User: The target is a bacterial FHA domain-containing protein, with this sequence: MIAFFTMGSGPAQSAPKPTPVTITATYDFSTFPDVIGTFTTSGALTISGDSTMHVDLNANGIRAHCVVTLIASDGTIIIHQECQFGSPTPEGRWEIVSGTGAYVNLKGNGSLLMPDDQEAMTGVIY

The starting binder is this nanobody: QVQLQESGGGLVQAGGSLRLSCAASGSTRFITVRGWYRQAPGKQREFVAISYSETTNYAGSVKGRFTISRDNAKNTVYLQMNSLEPEDTAVYYCNVIKPFSAYWGQGTQVTVSA

Modelled complex:
């Protein structure tokens, strides 16, 4: 049996307000392309934990797709990163694609930089 | 923070060999990928070879003729080029990747005469 919800408009679902976040991670690249590290956040989130990253290079090494898993005490956040290295000015972007526990509905995106062994993802979550 | 200097280019007759070198200096810790690319006049830059971890990969046009290698003590990557053909004439660039940042050399000219 299908119960019909009343067809009146419910309240419009407002989009969550995008709120600034910084995610910083430090990795041990000795096991590249499957690396481990730690992360911290500031801004909209203030959490920390272990992180993993798997790096998929394309055949000619110009582009990378990475899967990052942030492991906090109350859940996980999975981030996809896209980088292009085929020009003198590499670009990187990140997007939250899923989460568990406290983060099951978390969304976010932004840009990234990785000087040396540290990664800085800046952008917004909502 | 990584500077790259290529050397070893020049003029060679078809069938000959050259070895390119690319010396890295500066902040070279955690370089994870090393590669060679080339650009012929009027063409797009094209992939030649990469090396990361225990993996090497080559463009089909150079497989079996070119070999990428490295000397970690000298922070240097090499491209051994054998059985050169006039179609290999190009400016050759090395690149390295420190995670999500790419660094490029200025290039070295290779000219293969018939």
């Amino acid at each position: 049996m299908i119960a019909f919800f009343t067809m009146g408009s419910g309240p419009a679902q407002s989009a969550p307000k995008p709120t600034p976040v910084t995610i910083t991670a430090t990795y041990d690249f000795s096991t590249f392309p499957d690396v481990i590290g730690t992360f911290t956040t500031s801004g909209a989130l203030t959490i920390s934990g272990d992180s993993t990253m798997h790096v998929d290079l394309n055949a000619n090494g110009i582009r990378a797709h990475c899967v990052v898993t942030l492991i906090a005490s109350d859940g996980t956040i999975i981030i996809h990163q896209e980088c292009q290295f085929g020009s003198p000015t590499p670009e990187g972007r990140w997007e939250i694609v899923s989460g568990t526990g406290a983060y099951v509905n978390l969304k976010g995106n932004g840009s990234l930089l990785m000087p040396d062994d540290q990664e800085a993802m800046t952008g917004v979550i909502y | 923070q990584v500077q790259l200097q290529e050397s070893g280019g020049g003029l060679v007759q078809a069938g000959g060999s050259l070895r390119l070198s690319c010396a890295a200096s500066g902040s070279t810790r955690f370089i994870t990928v090393r590669g060679w690319y080339r650009q012929a006049p009027g063409k797009q830059r094209e992939f030649v070879a990469i090396s990361y971890s225990e993996t090497t990969n080559y463009a089909g046009s150079v497989k079996g003729r070119f070999t990428i290698s490295r000397d970690n003590a000298k922070n240097t990557v090499y491209l051994q080029m054998n059985s050169l053909e006039p179609e290999d004439t190009a400016v050759y660039y090395c690149n390295v990747i420190k995670p999500f940042s790419a660094y490029w050399g200025q290039g070295t000219q290779v000219t293969v005469s018939a």

Where do they meet?

Advisor: The site includes the target's hydrophobic Phe29, Phe32, Leu57, Phe85 and Met114, its loop around Asn60, and its acidic Asp116 and Asp117. All three nanobody CDRs and some framework residues take part, numbered sequentially here. Every structure and binding effect discussed is computed, not measured. Each mutant is built on and compared with the baseline, the best design so far.

User: The binder's Ile50, in CDR2, rests against target Asn60. True or false: Ile50Trp would outperform the baseline.

Advisor: False, it is predicted to underperform. The mutant cannot be placed reliably, so its contacts are unknown. The large indole ring may crowd this spot.

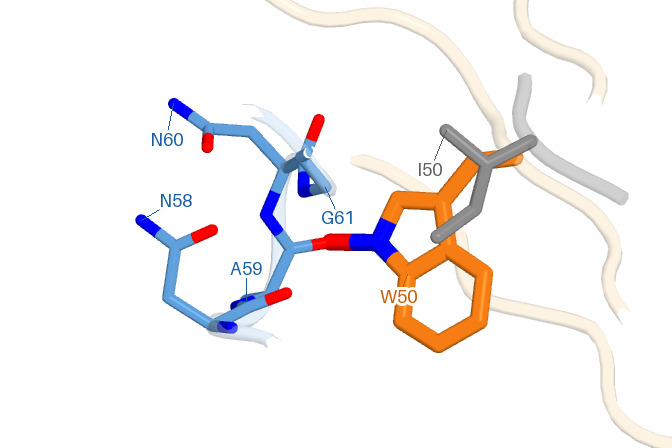
Ile50Trp beside target Asn58, Ala59, Asn60 and Gly61, with the old side chain gray, the new one orange and the target blue. In every panel, a dashed line is a polar contact in that particular model; the text goes by what most predictions agree on, which may be fewer bonds.

User: In the binder's CDR1, Thr32 contacts target Phe29 and Phe32. Is Thr32Met likely to reinforce the interaction?

Advisor: No, it likely undermines it. The binding geometry is uncertain, but a long, flexible side chain may fit less well than a compact, branched one.

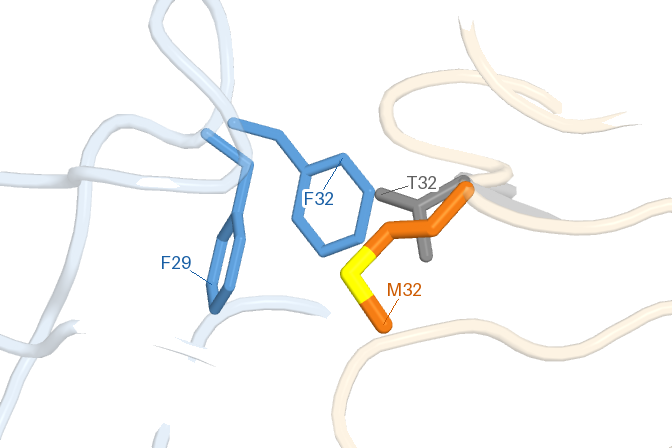
Thr32Met with target Phe29 and Phe32.

User: Binder Val33 lies against target Phe32 and Leu57, while Ser101 grazes target Phe85, Pro90 and Met114. Evaluate Val33Ala together with Ser101Asp.

Advisor: The mutant probably underperforms, and it has no dependable pose. Alanine removes hydrophobic surface and aspartate brings charge near nonpolar groups, so either edit could be responsible.

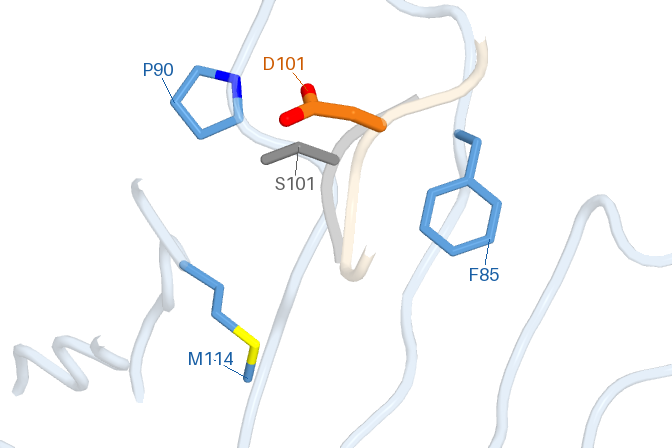
Ser101Asp with target Phe85, Pro90 and Met114.

User: Binder Ser27 has no consistent target contact, and Ile50 meets target Asn60. Classify binding with Ser27Gly plus Ile50Val as increased, decreased or unchanged.

Advisor: About unchanged in the predictions, so the baseline stays. The pose is unclear. Valine may preserve enough of isoleucine's branched, nonpolar shape, though the two edits could also offset each other.

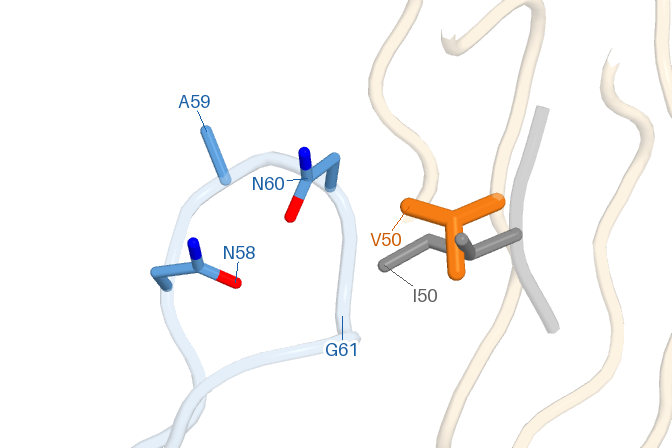
Ile50Val with target Asn58, Ala59, Asn60 and Gly61.

User: Ala102, in the binder's CDR3, touches target Phe85. True or false: Ala102Leu would bind better than the baseline.

Advisor: True, it is predicted to, and it becomes the baseline. Leu102 reaches target Ile62 and Gly86, while binder Phe100 trades a contact with target Cys66 for one with Pro90. The longer side chain probably covers surface that alanine cannot reach.

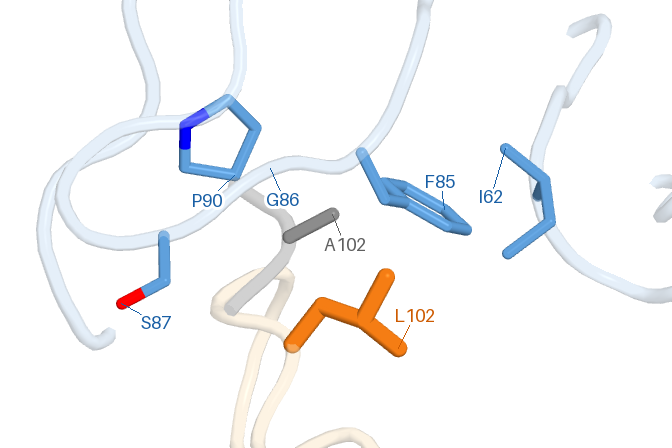
Ala102Leu with target Ile62, Phe85, Gly86, Ser87 and Pro90.

User: Binder Thr32 still sits against target Phe29 and Phe32. Is Thr32Phe likely to strengthen the interaction?

Advisor: No, it likely weakens it, and no trustworthy pose emerges. Aromatic neighbors do not guarantee room for another ring. Like methionine, phenylalanine may be the wrong shape here.

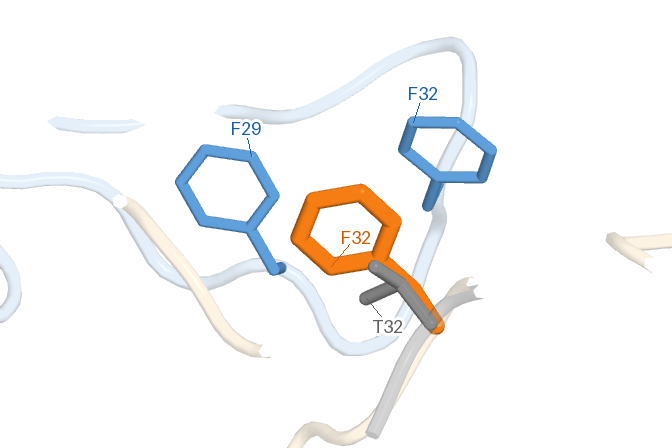
Thr32Phe with target Phe29 and Phe32.

User: Binder Ile50 now only brushes target Ala59, Asn60 and Gly61. How does Ile50Ser compare with the baseline?

Advisor: It probably underperforms, with its placement unresolved. Since isoleucine has so little target contact, its nonpolar bulk may help support the binder's own surface, which small, polar serine would do poorly.

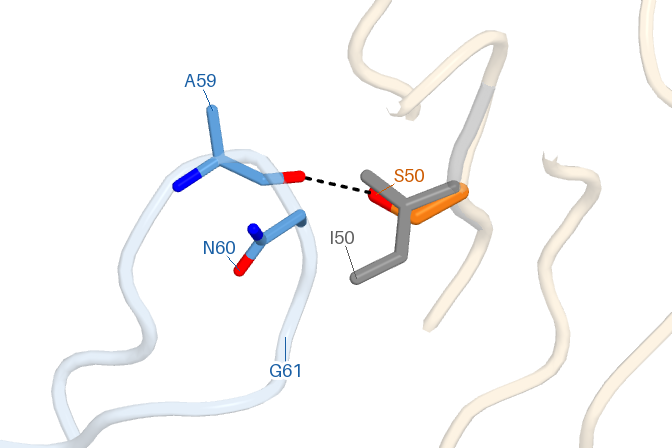
Ile50Ser with target Ala59, Asn60 and Gly61.

User: Tyr52, in the binder's CDR2, leans on target Phe32 and Leu57. Classify the effect of Tyr52Phe on binding.

Advisor: Decreased, by prediction. Only the hydroxyl is removed, so it seems to matter. The contacts do not explain why: the tyrosine shows no hydrogen bond to the target, and the mutant's pose is uncertain.

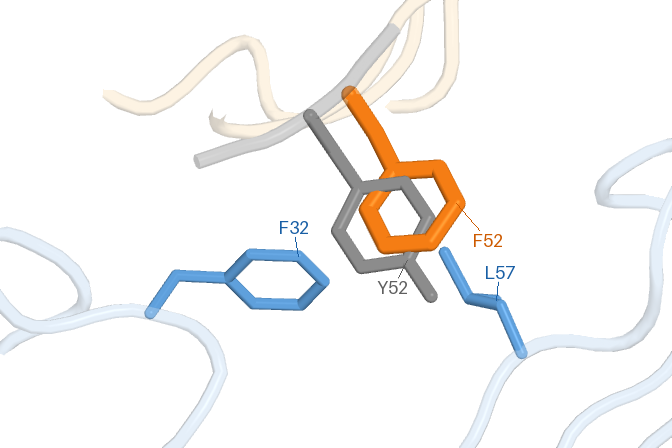
Tyr52Phe with target Phe32 and Leu57.

User: Back at binder Thr32, beside target Phe29 and Phe32, true or false: Thr32Ile would beat the baseline.

Advisor: False, the two are predicted to roughly tie, and threonine stays. Ile32 keeps both contacts, while binder Leu102 gains target Phe85 and loses Ile62. Like threonine, isoleucine branches at the beta carbon, which may be why it is tolerated where methionine and phenylalanine are not.

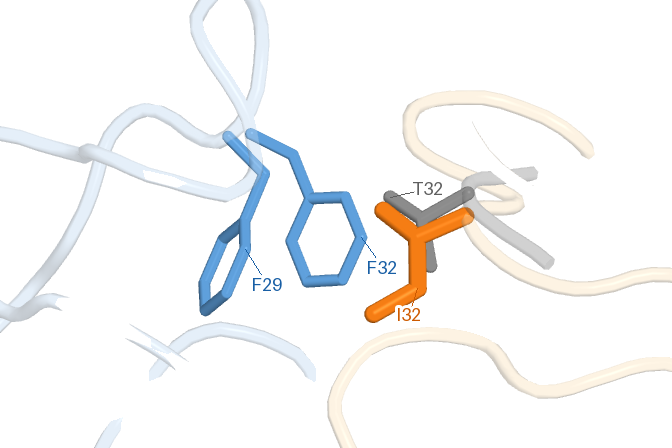
Thr32Ile with target Phe29 and Phe32.

User: Binder Ile50 skims target Ala59, Asn60 and Gly61. Is Ile50Pro likely to reinforce the interaction?

Advisor: No, it likely undermines it severely, and the mutant has no reliable pose. Proline lacks a backbone NH and restricts the chain, so it may distort the binder's strand leading into the CDR2 loop.

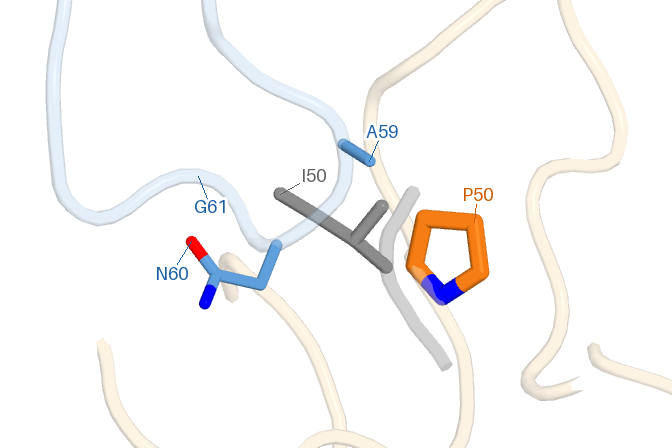
Ile50Pro laid onto the baseline's pose, with target Ala59, Asn60 and Gly61.

User: Binder Tyr52 contacts target Phe32 and Leu57. Evaluate Tyr52Leu.

Advisor: It probably falls far below the baseline, with no clear binding geometry. Taken with the smaller loss for phenylalanine, this suggests that both the flat ring and its hydroxyl contribute.

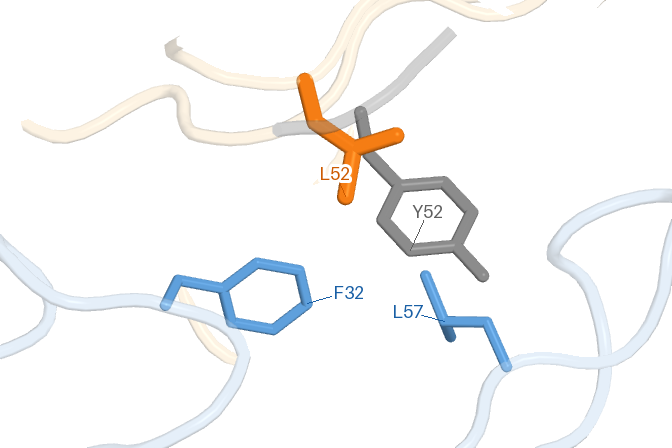
Tyr52Leu with target Phe32 and Leu57.

User: Pro99, in the binder's CDR3, now touches target Phe29 and Asp116. Does Pro99Tyr leave binding increased, decreased or unchanged?

Advisor: Increased in the predictions, making this the baseline. Tyr99 keeps both contacts and adds target Asp117, and binder Leu102 picks up target Phe85. A broad ring with a polar tip plausibly suits this mixed aromatic and acidic surface. Removing proline may also let the loop adjust.

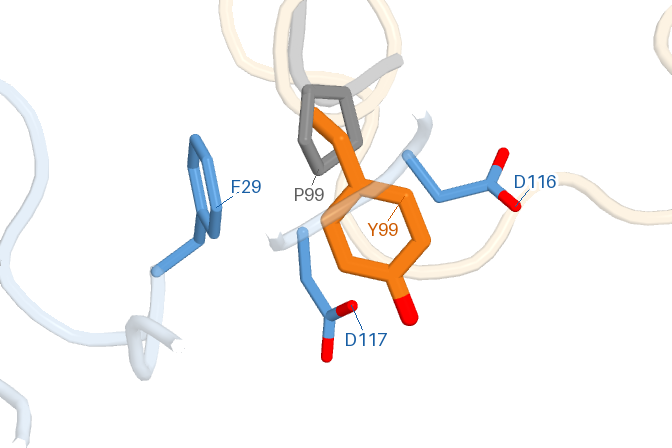
Pro99Tyr with target Phe29, Asp116 and Asp117.

User: Binder Ile97, also in CDR3, rests against target Phe85. True or false: Ile97Arg would outperform the baseline.

Advisor: True, by a large predicted margin, and it is carried forward. Arg97 still lies against target Phe85 and also hydrogen bonds to its backbone. Binder Phe100 gains contacts with target Asp116 and Gln118, including a backbone-to-backbone hydrogen bond with Asp116, although binder Leu102 loses Phe85.

Arginine's long stem can keep nonpolar contact while its tip donates a hydrogen bond, which isoleucine's side chain cannot do. That probably helps seat the whole loop.

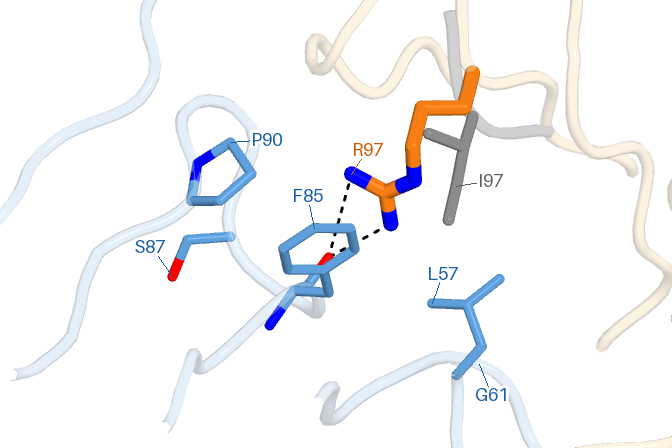
Ile97Arg with target Leu57, Gly61, Phe85, Ser87 and Pro90.

User: Binder Thr32 contacts target Phe29 and Phe32, while Glu54, in CDR2, has no lasting target contact. Are Thr32Val and Glu54Asp together likely to strengthen the interaction?

Advisor: Yes, they likely strengthen it, and both join the baseline. Val32 keeps the two aromatic contacts, Asp54 still has no regular partner, and binder Arg97 adds a hydrogen bond to the backbone of target Gly61. Valine keeps threonine's shape but replaces the hydroxyl with a methyl, which may suit the rings. Neither edit appears alone, so the credit cannot be assigned.

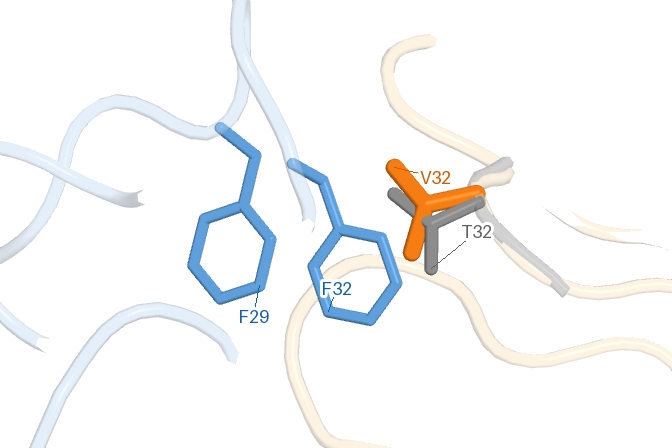
Thr32Val with target Phe29 and Phe32.

User: Binder Phe100 contacts target Tyr27, Phe29, Met53, Pro90, Met114, Asp116, Asp117 and Gln118, and its backbone hydrogen bonds with that of Asp116. Evaluate Phe100Glu.

Advisor: It probably does far worse than the baseline, and its pose is undetermined. Glutamate would put a negative charge in a largely hydrophobic pocket edged by two aspartates. Lost ring contacts, the cost of burying charge and repulsion could all contribute.

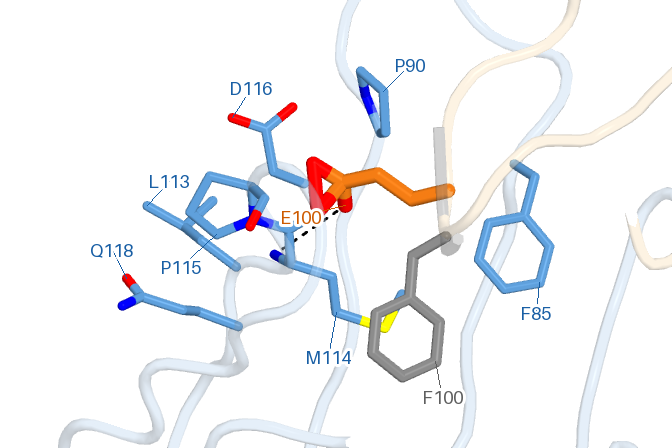
Phe100Glu with target Phe85, Pro90, Leu113, Met114, Pro115, Asp116 and Gln118.

User: Binder Phe30, in CDR1, now lies against target Phe29 and Ser30. Binder Arg97 touches target Phe85 and hydrogen bonds to the backbones of Gly61 and Phe85. Classify the effect of Phe30Leu plus Arg97Gly.

Advisor: Predicted binding is greatly decreased. Neither new residue holds a target contact. Binder Asn57 and Ser101 lose their hydrogen bonds to the backbones of target Ala59 and Asp116, respectively. Binder Phe100 loses contact with target Asp116, though it and Leu102 gain Phe85. Losing arginine probably matters, given its earlier benefit, but the share due to Phe30Leu is unknown.

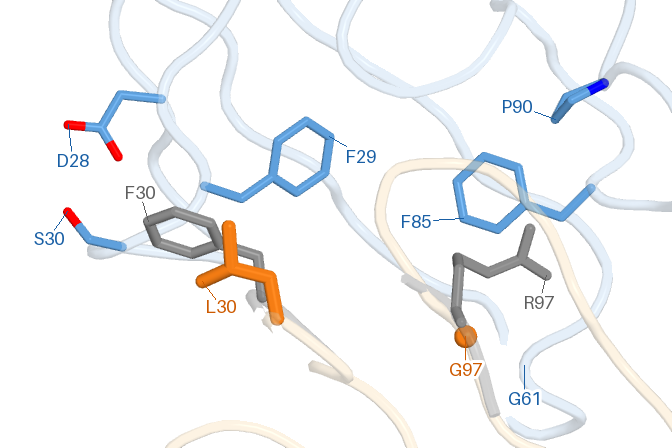
Phe30Leu and Arg97Gly with target Asp28, Phe29, Ser30, Gly61, Phe85 and Pro90.

User: Which design is best overall?

Advisor: The one carrying Thr32Val, Glu54Asp, Ile97Arg, Pro99Tyr and Ala102Leu. It is predicted to bind far better than the start, with a confidently modelled interface.

Its sequence is: QVQLQESGGGLVQAGGSLRLSCAASGSTRFIVVRGWYRQAPGKQREFVAISYSDTTNYAGSVKGRFTISRDNAKNTVYLQMNSLEPEDTAVYYCNVRKYFSLYWGQGTQVTVSA

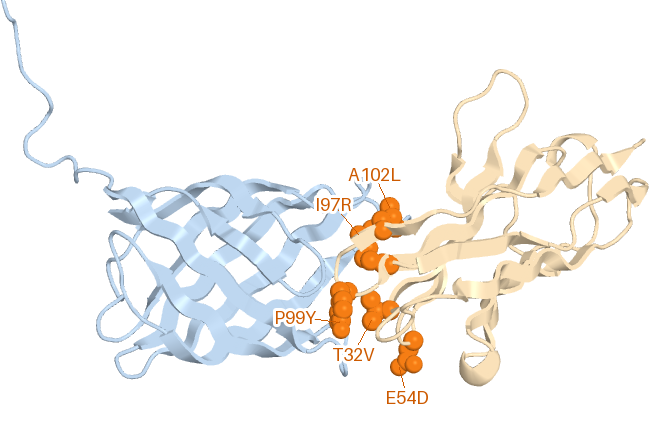
The final complex, with the target pale blue, the binder pale orange and the side chains that differ from the start as orange spheres.

User: What does this target want from a binder?

Advisor: The predictions favor a CDR3 that combines hydrophobic contact with hydrogen bonds to the target's backbone. Binder Phe100 fills the pocket around target Tyr27, Phe29, Met53 and Met114, while Arg97 bonds to target Gly61 and Phe85. Binder Tyr99 spans target Phe29 and the two aspartates, and Ser101 bonds to Asp116. Binder Leu102 ends up against target Gly86 and Ser87, with a backbone hydrogen bond to Pro88.

Elsewhere on the binder, they favor a compact, beta-branched residue at 32, tyrosine at 52 and a medium-sized, branched nonpolar residue at 50. The best design also keeps Phe30 and Val33 against the target's phenylalanines, and Tyr37, Phe47 and Asn57 along the target's Asn60 loop.

They disfavor glutamate at binder position 100, methionine or phenylalanine at 32, phenylalanine or especially leucine at 52, and tryptophan, serine or especially proline at 50. The paired edits Val33Ala with Ser101Asp and Phe30Leu with Arg97Gly are also predicted to weaken binding.